How an antibody fits a patch of charged strands and small-residue loops

The surface covered here lies on the F5/8 type C domain-containing protein from a Planctomycetaceae bacterium. It joins strands carrying lysine and glutamate, with some exposed hydrophobic side chains, to loops rich in threonine, serine, alanine and glycine. A binder therefore has charges to match, greasy spots to cover and loop backbone to hydrogen-bond. All structures and outcomes below are computer predictions; no assay has tested them.

Target sequence: MAGELTPLVLLPRYSTFVGTSTGGAGKEYVTIAMDVTEFERAILNCWRGKLLGTSPTFGLTFQESSDQQTWSTCAGTNVSAYDPGEETEGQASATISKQWFRVKVVLGGTAPAATCWAVGFLERRLS

Starting antibody, heavy and light variable domains: VH: QVQLQESGPGLVAPSQSLSITCTVSGFSLDDYDLNWVRQPPGKGLEWLGMITFRGRTLYNSALKSRLSISKDNSKSQVFLKMNSLHTDDTARYYCARTIDDDKLYWGQGTTVTVSS VL: DIVLTQSPASLSASVGETVTITCRASGNVGIEFAWYQQKQGKSPQLLVYYVSILKDGVPSRFSGSGSGTQYSLKINSLQPDDFGSYYCQHEEDYIFTFGGGTKLEIK

In silico complex, binder last:
């Protein structure tokens, strides 16, 4: 029997991220860390519009941490490997194994931009 | 200072077992995952497996039947054991800590030669 | 399982030249893609992570790019310190996969 589900919005509709206009090192954006100690699984949906810019790269990853200093991508949540010319939608399921959870968006290329959203449910631990 | 120091037997006979110890300092094994990677002479890098901060292990599927990874958090040590050695297992063996954004921080490695 | 195929396996170039090393994945990989440099007798050192983000202290003449199954590392204006071996790397679900390597030698 599945645990209690808690809905959440991680990145609201029309979340738009931009990088530098001159190229070079990429840009990283993170959400506020959420305490997920009471949860065992996350069910996630996300979307990314067409990538703008020259030779753009994009990633949207769901990360976990035990200390909010070292972050790693949650198992099963790699949804961002897409053709830059097309929008795409993904679904992922994360096993929660650490106290802290966040979303990271990564942009690369020259003058990159992307609009995206990410929503989900947290499944409460039963025991 | 974060440090990872590998120590192993140097020379091992074929068909025997290999045991390597990674001694860490500057961080707690309660908080970080550790990996083992090897590099045969003149060849590339091969990931062998890992142990999570909670003690769960994962192994390279091609080598899984011969590998065992364990740790002792109180001694700040991670252990690699490989059974049924062949001369092709001659390599430099590294331990590596998974750090922020799933990057690796490497020890200096230790060379193990498997020969008669 | 994802296999990373690097090309070329070895490359000779002169100081001041620009080189590009490629890495092809056997299937789509995500953003957890990195490049490592290894000098003779040393452990690997991280250069690029998240496909295109330079590690702090890495010169801007290095650049990474790619998506899907095709990735590259470009080194502009080669310096003497740039010669060595380069490895692409993918991580997914705690499993690390390395390319076969590219040995970059002085011409």

Prefixes H: and L: mark the antibody's heavy and light chains, and numbering runs sequentially along each chain. In the starting model, H:Asp101 in CDR-H3 forms a salt bridge with target Lys104, and H:Asp102 hydrogen-bonds to target Thr73. In CDR-L2, L:Tyr50 hydrogen-bonds to target Gln63 and lies against Lys104 and Val106, while L:Ile53 covers Gly26 and Val106. This design is the first incumbent, and each candidate edits the incumbent of its moment.

The first candidate makes three light-chain edits: L:Tyr49 to His, L:Tyr50 to Asp and L:Tyr94 to Ser. Framework L:Tyr49 hydrogen-bonds to target Glu28, L:Tyr50 has the contacts just described, and L:Tyr94 in CDR-L3 only brushes Glu64, Ala75 and Ser97. Predicted affinity falls, and the incumbent stays. L:Asp50 gains a salt bridge with target Lys104 but also sits near Glu28, whose like charge may offset the benefit.

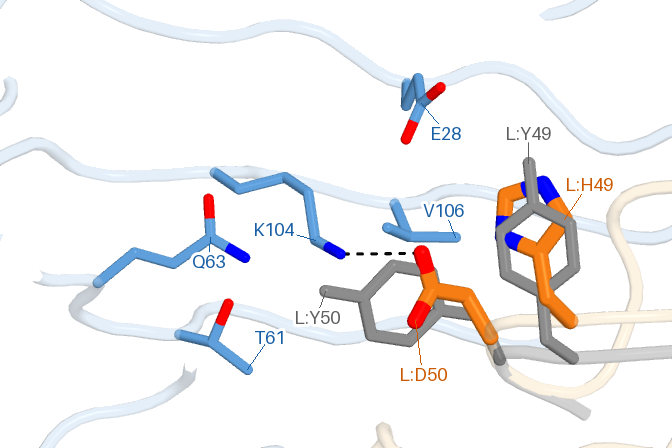
Close-up of L:Tyr50 to Asp and L:Tyr49 to His near target Glu28, Gln63, Lys104 and Val106, with old side chains gray, new ones orange and target residues blue. Throughout, dashed lines are the polar contacts of just the one model drawn; the discussion ignores those that don't recur across predictions.

Next come H:Asp101 to Ser, L:Tyr50 to Thr and L:Val51 to Gly. Besides its salt bridge, H:Asp101 hydrogen-bonds to target Gln63; L:Val51, in CDR-L2, grazes Thr57. This is a far poorer predicted binder, so the incumbent remains. The model settles on no dependable arrangement, so new contacts cannot be read. One plausible reason is that serine cannot replace aspartate's charge opposite Lys104.

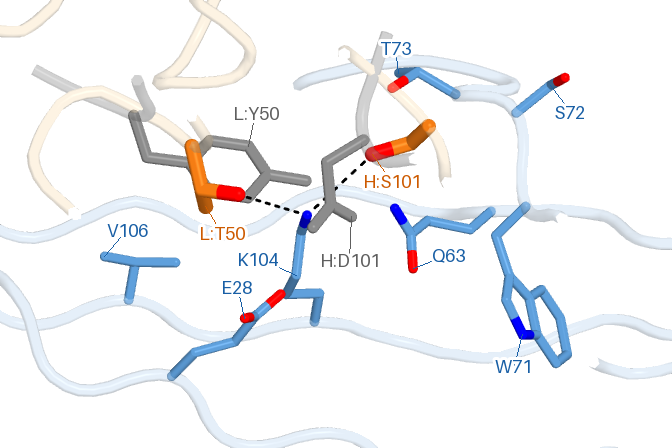
Close-up of H:Asp101 to Ser and L:Tyr50 to Thr beside target Gln63, Thr73, Lys104 and Val106.

Another candidate combines L:Ile31 to Glu in CDR-L1, L:Tyr50 to Val, L:Ile53 to Pro and L:Tyr94 to Phe. L:Ile31 rests on target Gly59 and Val106, and the other three have the contacts already given. Predicted affinity is much lower, and nothing carries forward. Again the modelled placement is unreliable; a charged glutamate probably suits the hydrophobic spot at Val106 badly.

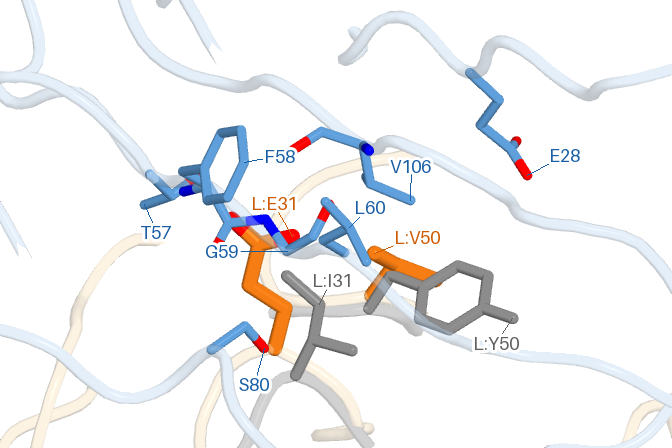
Close-up of L:Ile31 to Glu and L:Tyr50 to Val, laid onto the earlier design's pose, near target Thr57, Gly59 and Val106.

Gentler edits follow: H:Tyr32 to His in CDR-H1, H:Phe53 to Leu in CDR-H2 and L:Ile31 to Leu. H:Tyr32 hydrogen-bonds to target Thr70, and H:Phe53 lies against Lys98. The set is predicted to be harmless, with affinity about level, and the incumbent is kept. Both heavy-chain contacts thin out, while L:Leu31 still covers Gly59 and Val106 and adds Thr61. Leucine and isoleucine are similar in size and greasiness, which may help explain the small effect.

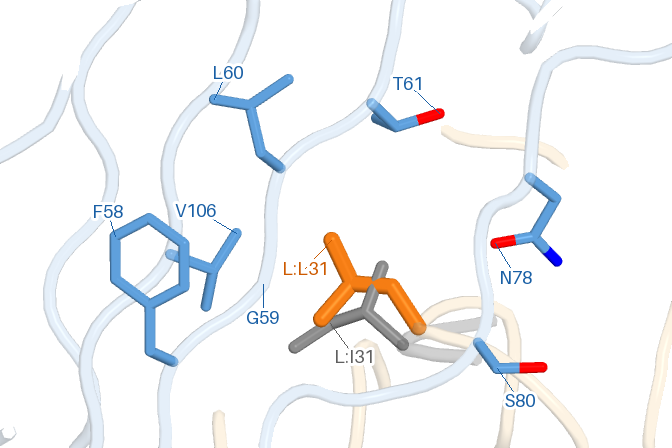
Close-up of L:Ile31 to Leu near target Gly59, Thr61, Asn78 and Val106.

The next four edits are H:Phe53 to His, H:Arg56 to Ile, H:Thr98 to Asp and L:Ile53 to Phe. H:Arg56 in CDR-H2 and H:Thr98 in CDR-H3 have no steady target contact; the two residues at position 53 touch Lys98 and the Gly26–Val106 area respectively. Predicted affinity rises, and all four edits carry forward in a new incumbent. H:His53 hydrogen-bonds to the backbone of target Ser97. L:Phe53 now spans Gly26, Lys27, Glu28, Val106 and Leu107, and its larger hydrophobic surface is a likely contributor, though no candidate isolates it.

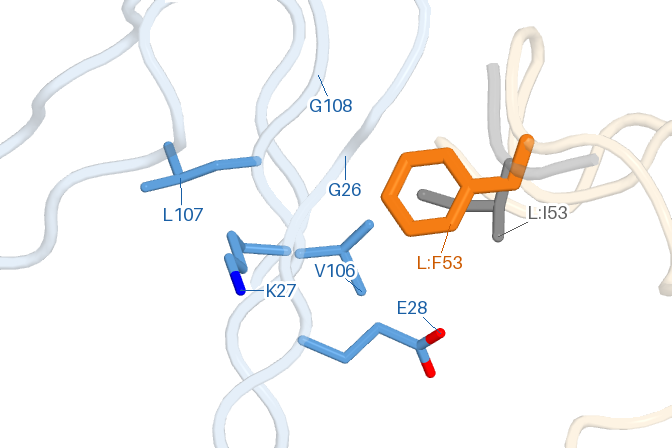
Close-up of L:Ile53 to Phe against target Gly26, Lys27, Glu28, Val106 and Leu107.

From this incumbent, a candidate changes H:Asp33 to Ser, H:Asp102 to Ala, L:Glu32 to Asn and L:Phe53 to Tyr. H:Asp33 in CDR-H1 has no steady contact, H:Asp102 hydrogen-bonds to target Thr73 and its backbone, and L:Glu32 in CDR-L1 also bonds to Thr73. The modelled interaction gets much weaker, and the incumbent holds. The pose shifts; H:Ala102 and L:Asn32 touch nothing steadily, while L:Tyr53 bonds to the backbone of Lys27 and Leu107. Alanine's inability to replace aspartate's hydrogen bonds is a reasonable suspect.

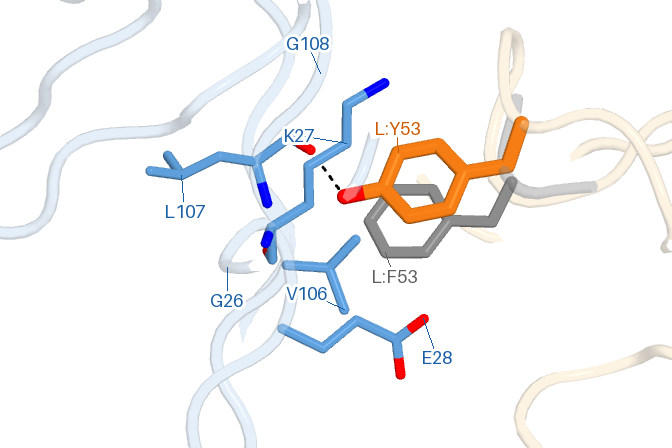
Close-up of L:Phe53 to Tyr near target Gly26, Lys27, Glu28, Val106 and Leu107.

L:Glu32 to Asn returns, now with H:Arg54 to Ser and L:Tyr94 to Gln. CDR-H2's H:Arg54 hydrogen-bonds to the backbone of target Ser97 but lies near the like-charged Arg125. L:Tyr94 bonds to Glu64 and rests on Ala75. The trio is a better predicted binder and becomes the incumbent, with all three edits retained. L:Gln94 keeps Ala75 and bonds to Gly76's backbone, while H:Asp31 moves against Thr70. Relief of the arginine clash may help. The pose shift alone cannot explain the gain, because the previous, much weaker candidate makes similar new CDR-H1 contacts.

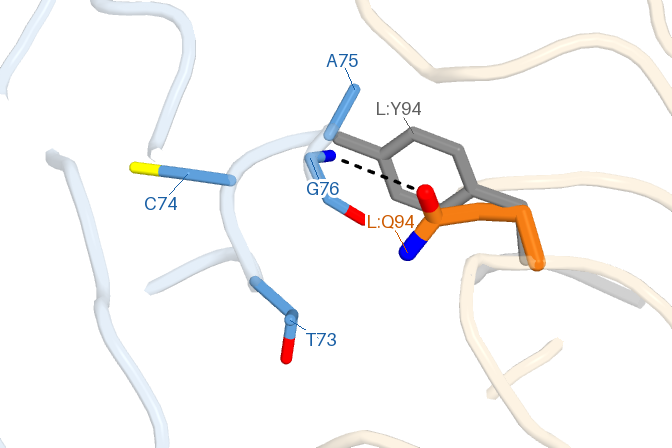
Close-up of L:Tyr94 to Gln near target Thr73, Ala75 and Gly76, with the old binder laid onto the new pose.

Three light-chain edits come next: L:Gly30 to Lys, L:Tyr50 to Ile and L:Val51 to Ala. L:Gly30 in CDR-L1 grazes target Ser80 and Ala81, L:Tyr50 now hydrogen-bonds to Lys104 and covers Val106, and L:Val51 lies on Thr57. Together they are predicted to be very harmful, and the incumbent stands. No trustworthy placement emerges, but isoleucine's side chain cannot make tyrosine's hydrogen bond.

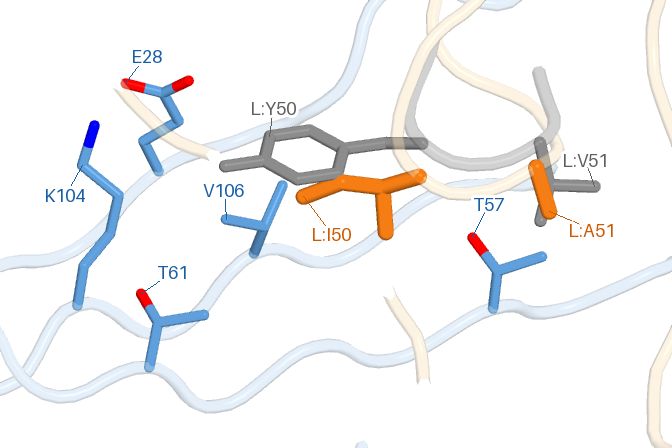
Close-up of L:Tyr50 to Ile and L:Val51 to Ala near target Thr57, Lys104 and Val106.

A candidate of conservative-looking edits has H:Tyr32 to Phe, L:Ile31 to Leu, L:Phe53 to Ile and L:Leu54 to Ile. H:Tyr32 touches target Thr70; L:Ile31 covers Thr57, Phe58, Gly59 and Val106; L:Phe53 reaches from Gly26 to Gly108; L:Leu54, in CDR-L2, has no steady contact. Predicted affinity drops sharply, and the incumbent is unchanged. H:Phe32 keeps Thr70, but L:Ile53 holds only Ala25 and Gly26. The loss of phenylalanine's broad coverage may matter most, though the edits are not separated.

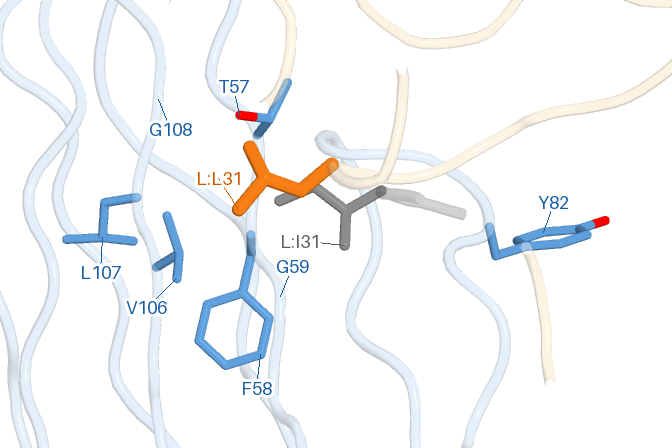
Close-up of L:Ile31 to Leu near target Thr57, Phe58, Gly59 and Val106.

Now H:Ile56 becomes Gly, L:Phe53 Leu, L:Lys55 Ala and L:Gln94 Tyr. H:Ile56 merely skims target Ala75, and L:Lys55 in CDR-L2 has no steady contact; L:Phe53 and L:Gln94 have the roles described above. The result is a poorer predicted binder, so the incumbent survives. The pose shifts, L:Leu53 loses Leu107 and Gly108, and L:Tyr94 loses the bond to Gly76's backbone. Smaller hydrophobic coverage is one likely cost.

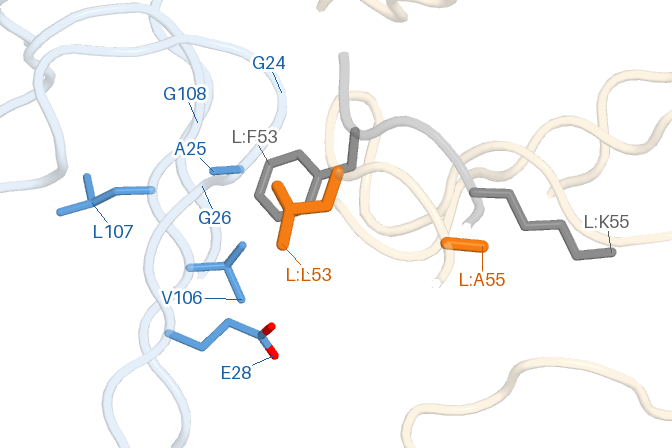
Close-up of L:Phe53 to Leu and L:Lys55 to Ala near target Gly26, Glu28, Val106, Leu107 and Gly108.

H:Asp31 to Thr, H:Asp100 to Glu and L:Gln94 to Trp form another set. H:Asp31 makes a salt bridge with target Lys98, H:Asp100 in CDR-H3 makes one with Lys104, and L:Gln94 bonds to Gly76's backbone. Predicted affinity is far lower, and the incumbent is retained. Both salt bridges vanish, and L:Trp94 keeps only Ala75. Threonine has no charge to offer Lys98, a probable part of the loss.

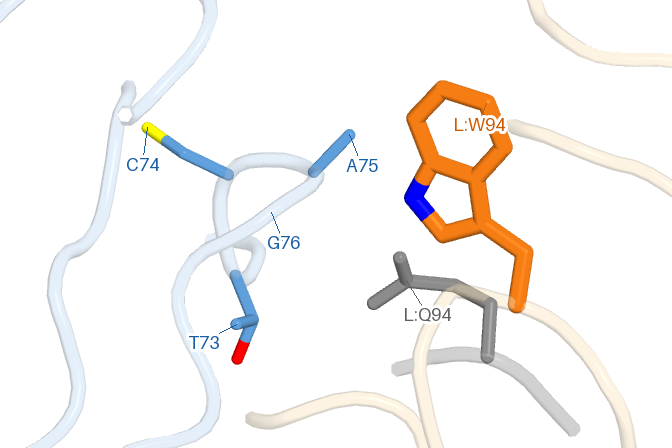
Close-up of L:Gln94 to Trp near target Thr73, Ala75 and Gly76.

In the following candidate, H:Asp31 becomes Gly, L:Tyr49 Asn and L:Asp93 Tyr. L:Tyr49 now only skims target Glu28, while L:Asp93 in CDR-L3 touches Thr77 and bonds to Asn78's backbone. The modelled interaction is far weaker; the incumbent stays put. In a shifted pose, H:Gly31 scarcely meets Lys98, and L:Tyr93 lies on Gly76 and Thr77 without the Asn78 bond. Losing the charge opposite Lys98 again fits the result.

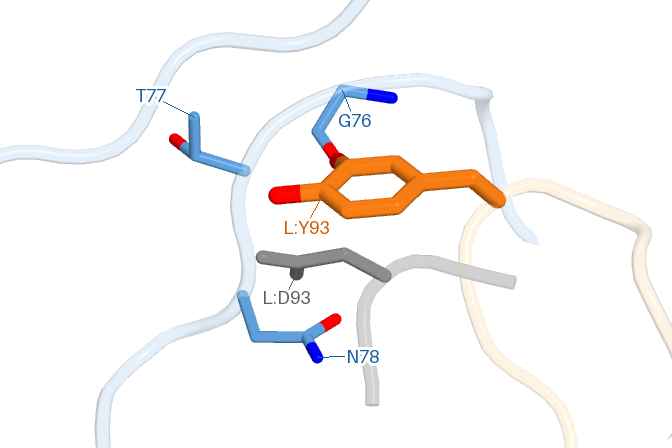
Close-up of L:Asp93 to Tyr near target Gly76, Thr77 and Asn78.

The same region is edited again with H:Asp31 to Ala, L:Val29 to Ile, L:Tyr49 to Arg and L:Asp93 to Met. L:Val29 in CDR-L1 just reaches target Ala81 and Tyr82. Predicted affinity falls, less drastically than for the preceding candidate, and no edit is adopted. L:Arg49 gains a salt bridge with Glu28 but sits near like-charged Lys104. That gain apparently does not compensate for losing H:Asp31's salt bridge and L:Asp93's hydrogen bond.

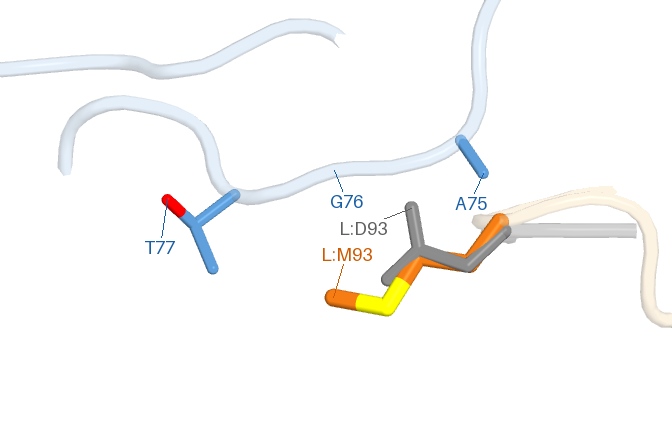
Close-up of L:Asp93 to Met near target Ala75, Gly76 and Thr77, with the old binder laid onto the new pose.

A further candidate has H:Asp31 to Leu, H:Tyr32 to Thr, H:Asp101 to Thr and L:Ile31 to Ser. In the incumbent, H:Asp101 hydrogen-bonds to target Thr73; the other three have the contacts already described. This proves a far poorer predicted binder, and the incumbent remains. H:Leu31 keeps Thr70 and its own backbone's bond to Ser72 but loses the Lys98 salt bridge, while L:Ser31 only grazes Phe58 and Gly59. Lost charge and lost hydrophobic cover both fit, but cannot be ranked.

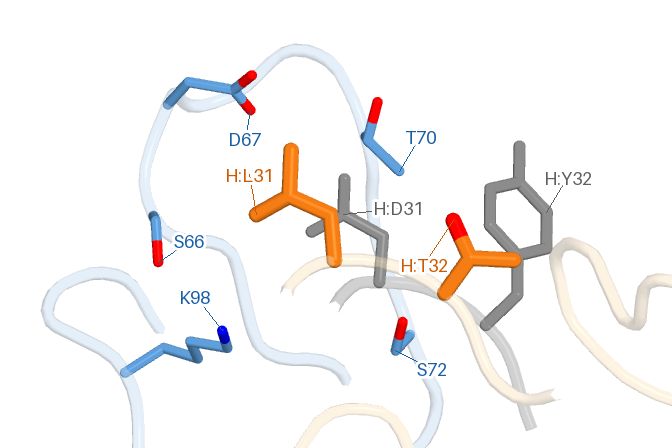
Close-up of H:Asp31 to Leu and H:Tyr32 to Thr near target Thr70, Ser72 and Lys98.

The overall best is thus the incumbent with H:Phe53 to His, H:Arg54 to Ser, H:Arg56 to Ile, H:Thr98 to Asp, L:Glu32 to Asn, L:Ile53 to Phe and L:Tyr94 to Gln. Its predicted affinity is far higher than the starting design's.

Best design, heavy and light variable domains: VH: QVQLQESGPGLVAPSQSLSITCTVSGFSLDDYDLNWVRQPPGKGLEWLGMITHSGITLYNSALKSRLSISKDNSKSQVFLKMNSLHTDDTARYYCARDIDDDKLYWGQGTTVTVSS VL: DIVLTQSPASLSASVGETVTITCRASGNVGINFAWYQQKQGKSPQLLVYYVSFLKDGVPSRFSGSGSGTQYSLKINSLQPDDFGSYYCQHEEDQIFTFGGGTKLEIK

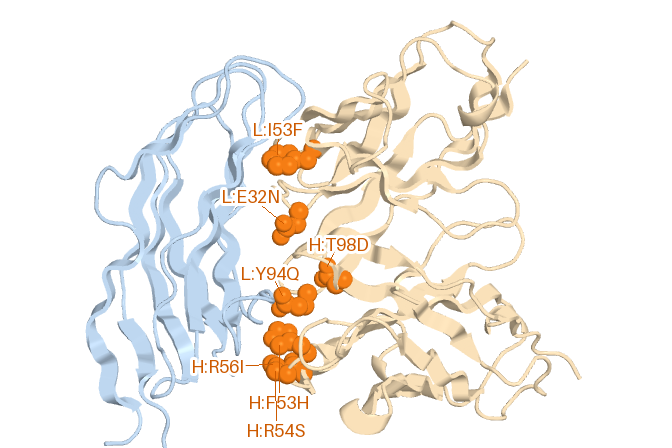
The whole complex, with the target pale blue, the antibody pale orange and the side chains that differ from the start shown as orange spheres.

What does this target want from a binder? The predictions favor acidic side chains facing its lysines: H:Asp31 toward Lys98 and H:Asp100 toward Lys104. Every replacement tried at H:31 loses, though always in company. H:Asp101 and H:Asp102 also look worth keeping for their bonds around Thr73.

On the light chain, the predictions favor tyrosine at L:50, where a polar group and an aromatic ring serve Lys104 and Val106 together; Asp, Thr, Val and Ile all appear in losing sets. L:53 favors the broad, greasy phenylalanine over the alternatives tried. L:31 wants a hydrophobic residue: leucine is harmless in one set but present in a poor one, while glutamate and serine appear only in poor ones. At L:94, glutamine looks better than larger aromatics, and L:Asp93 seems useful for its bond to Asn78's backbone.

What to avoid is a charge placed near its like, trimmed hydrophobic cover beside Val106, and lost acids opposite the lysines. A new salt bridge is no guarantee, as L:Asp50 and L:Arg49 show. Since edits were always made in groups, these remain leanings, not proven rules for single positions.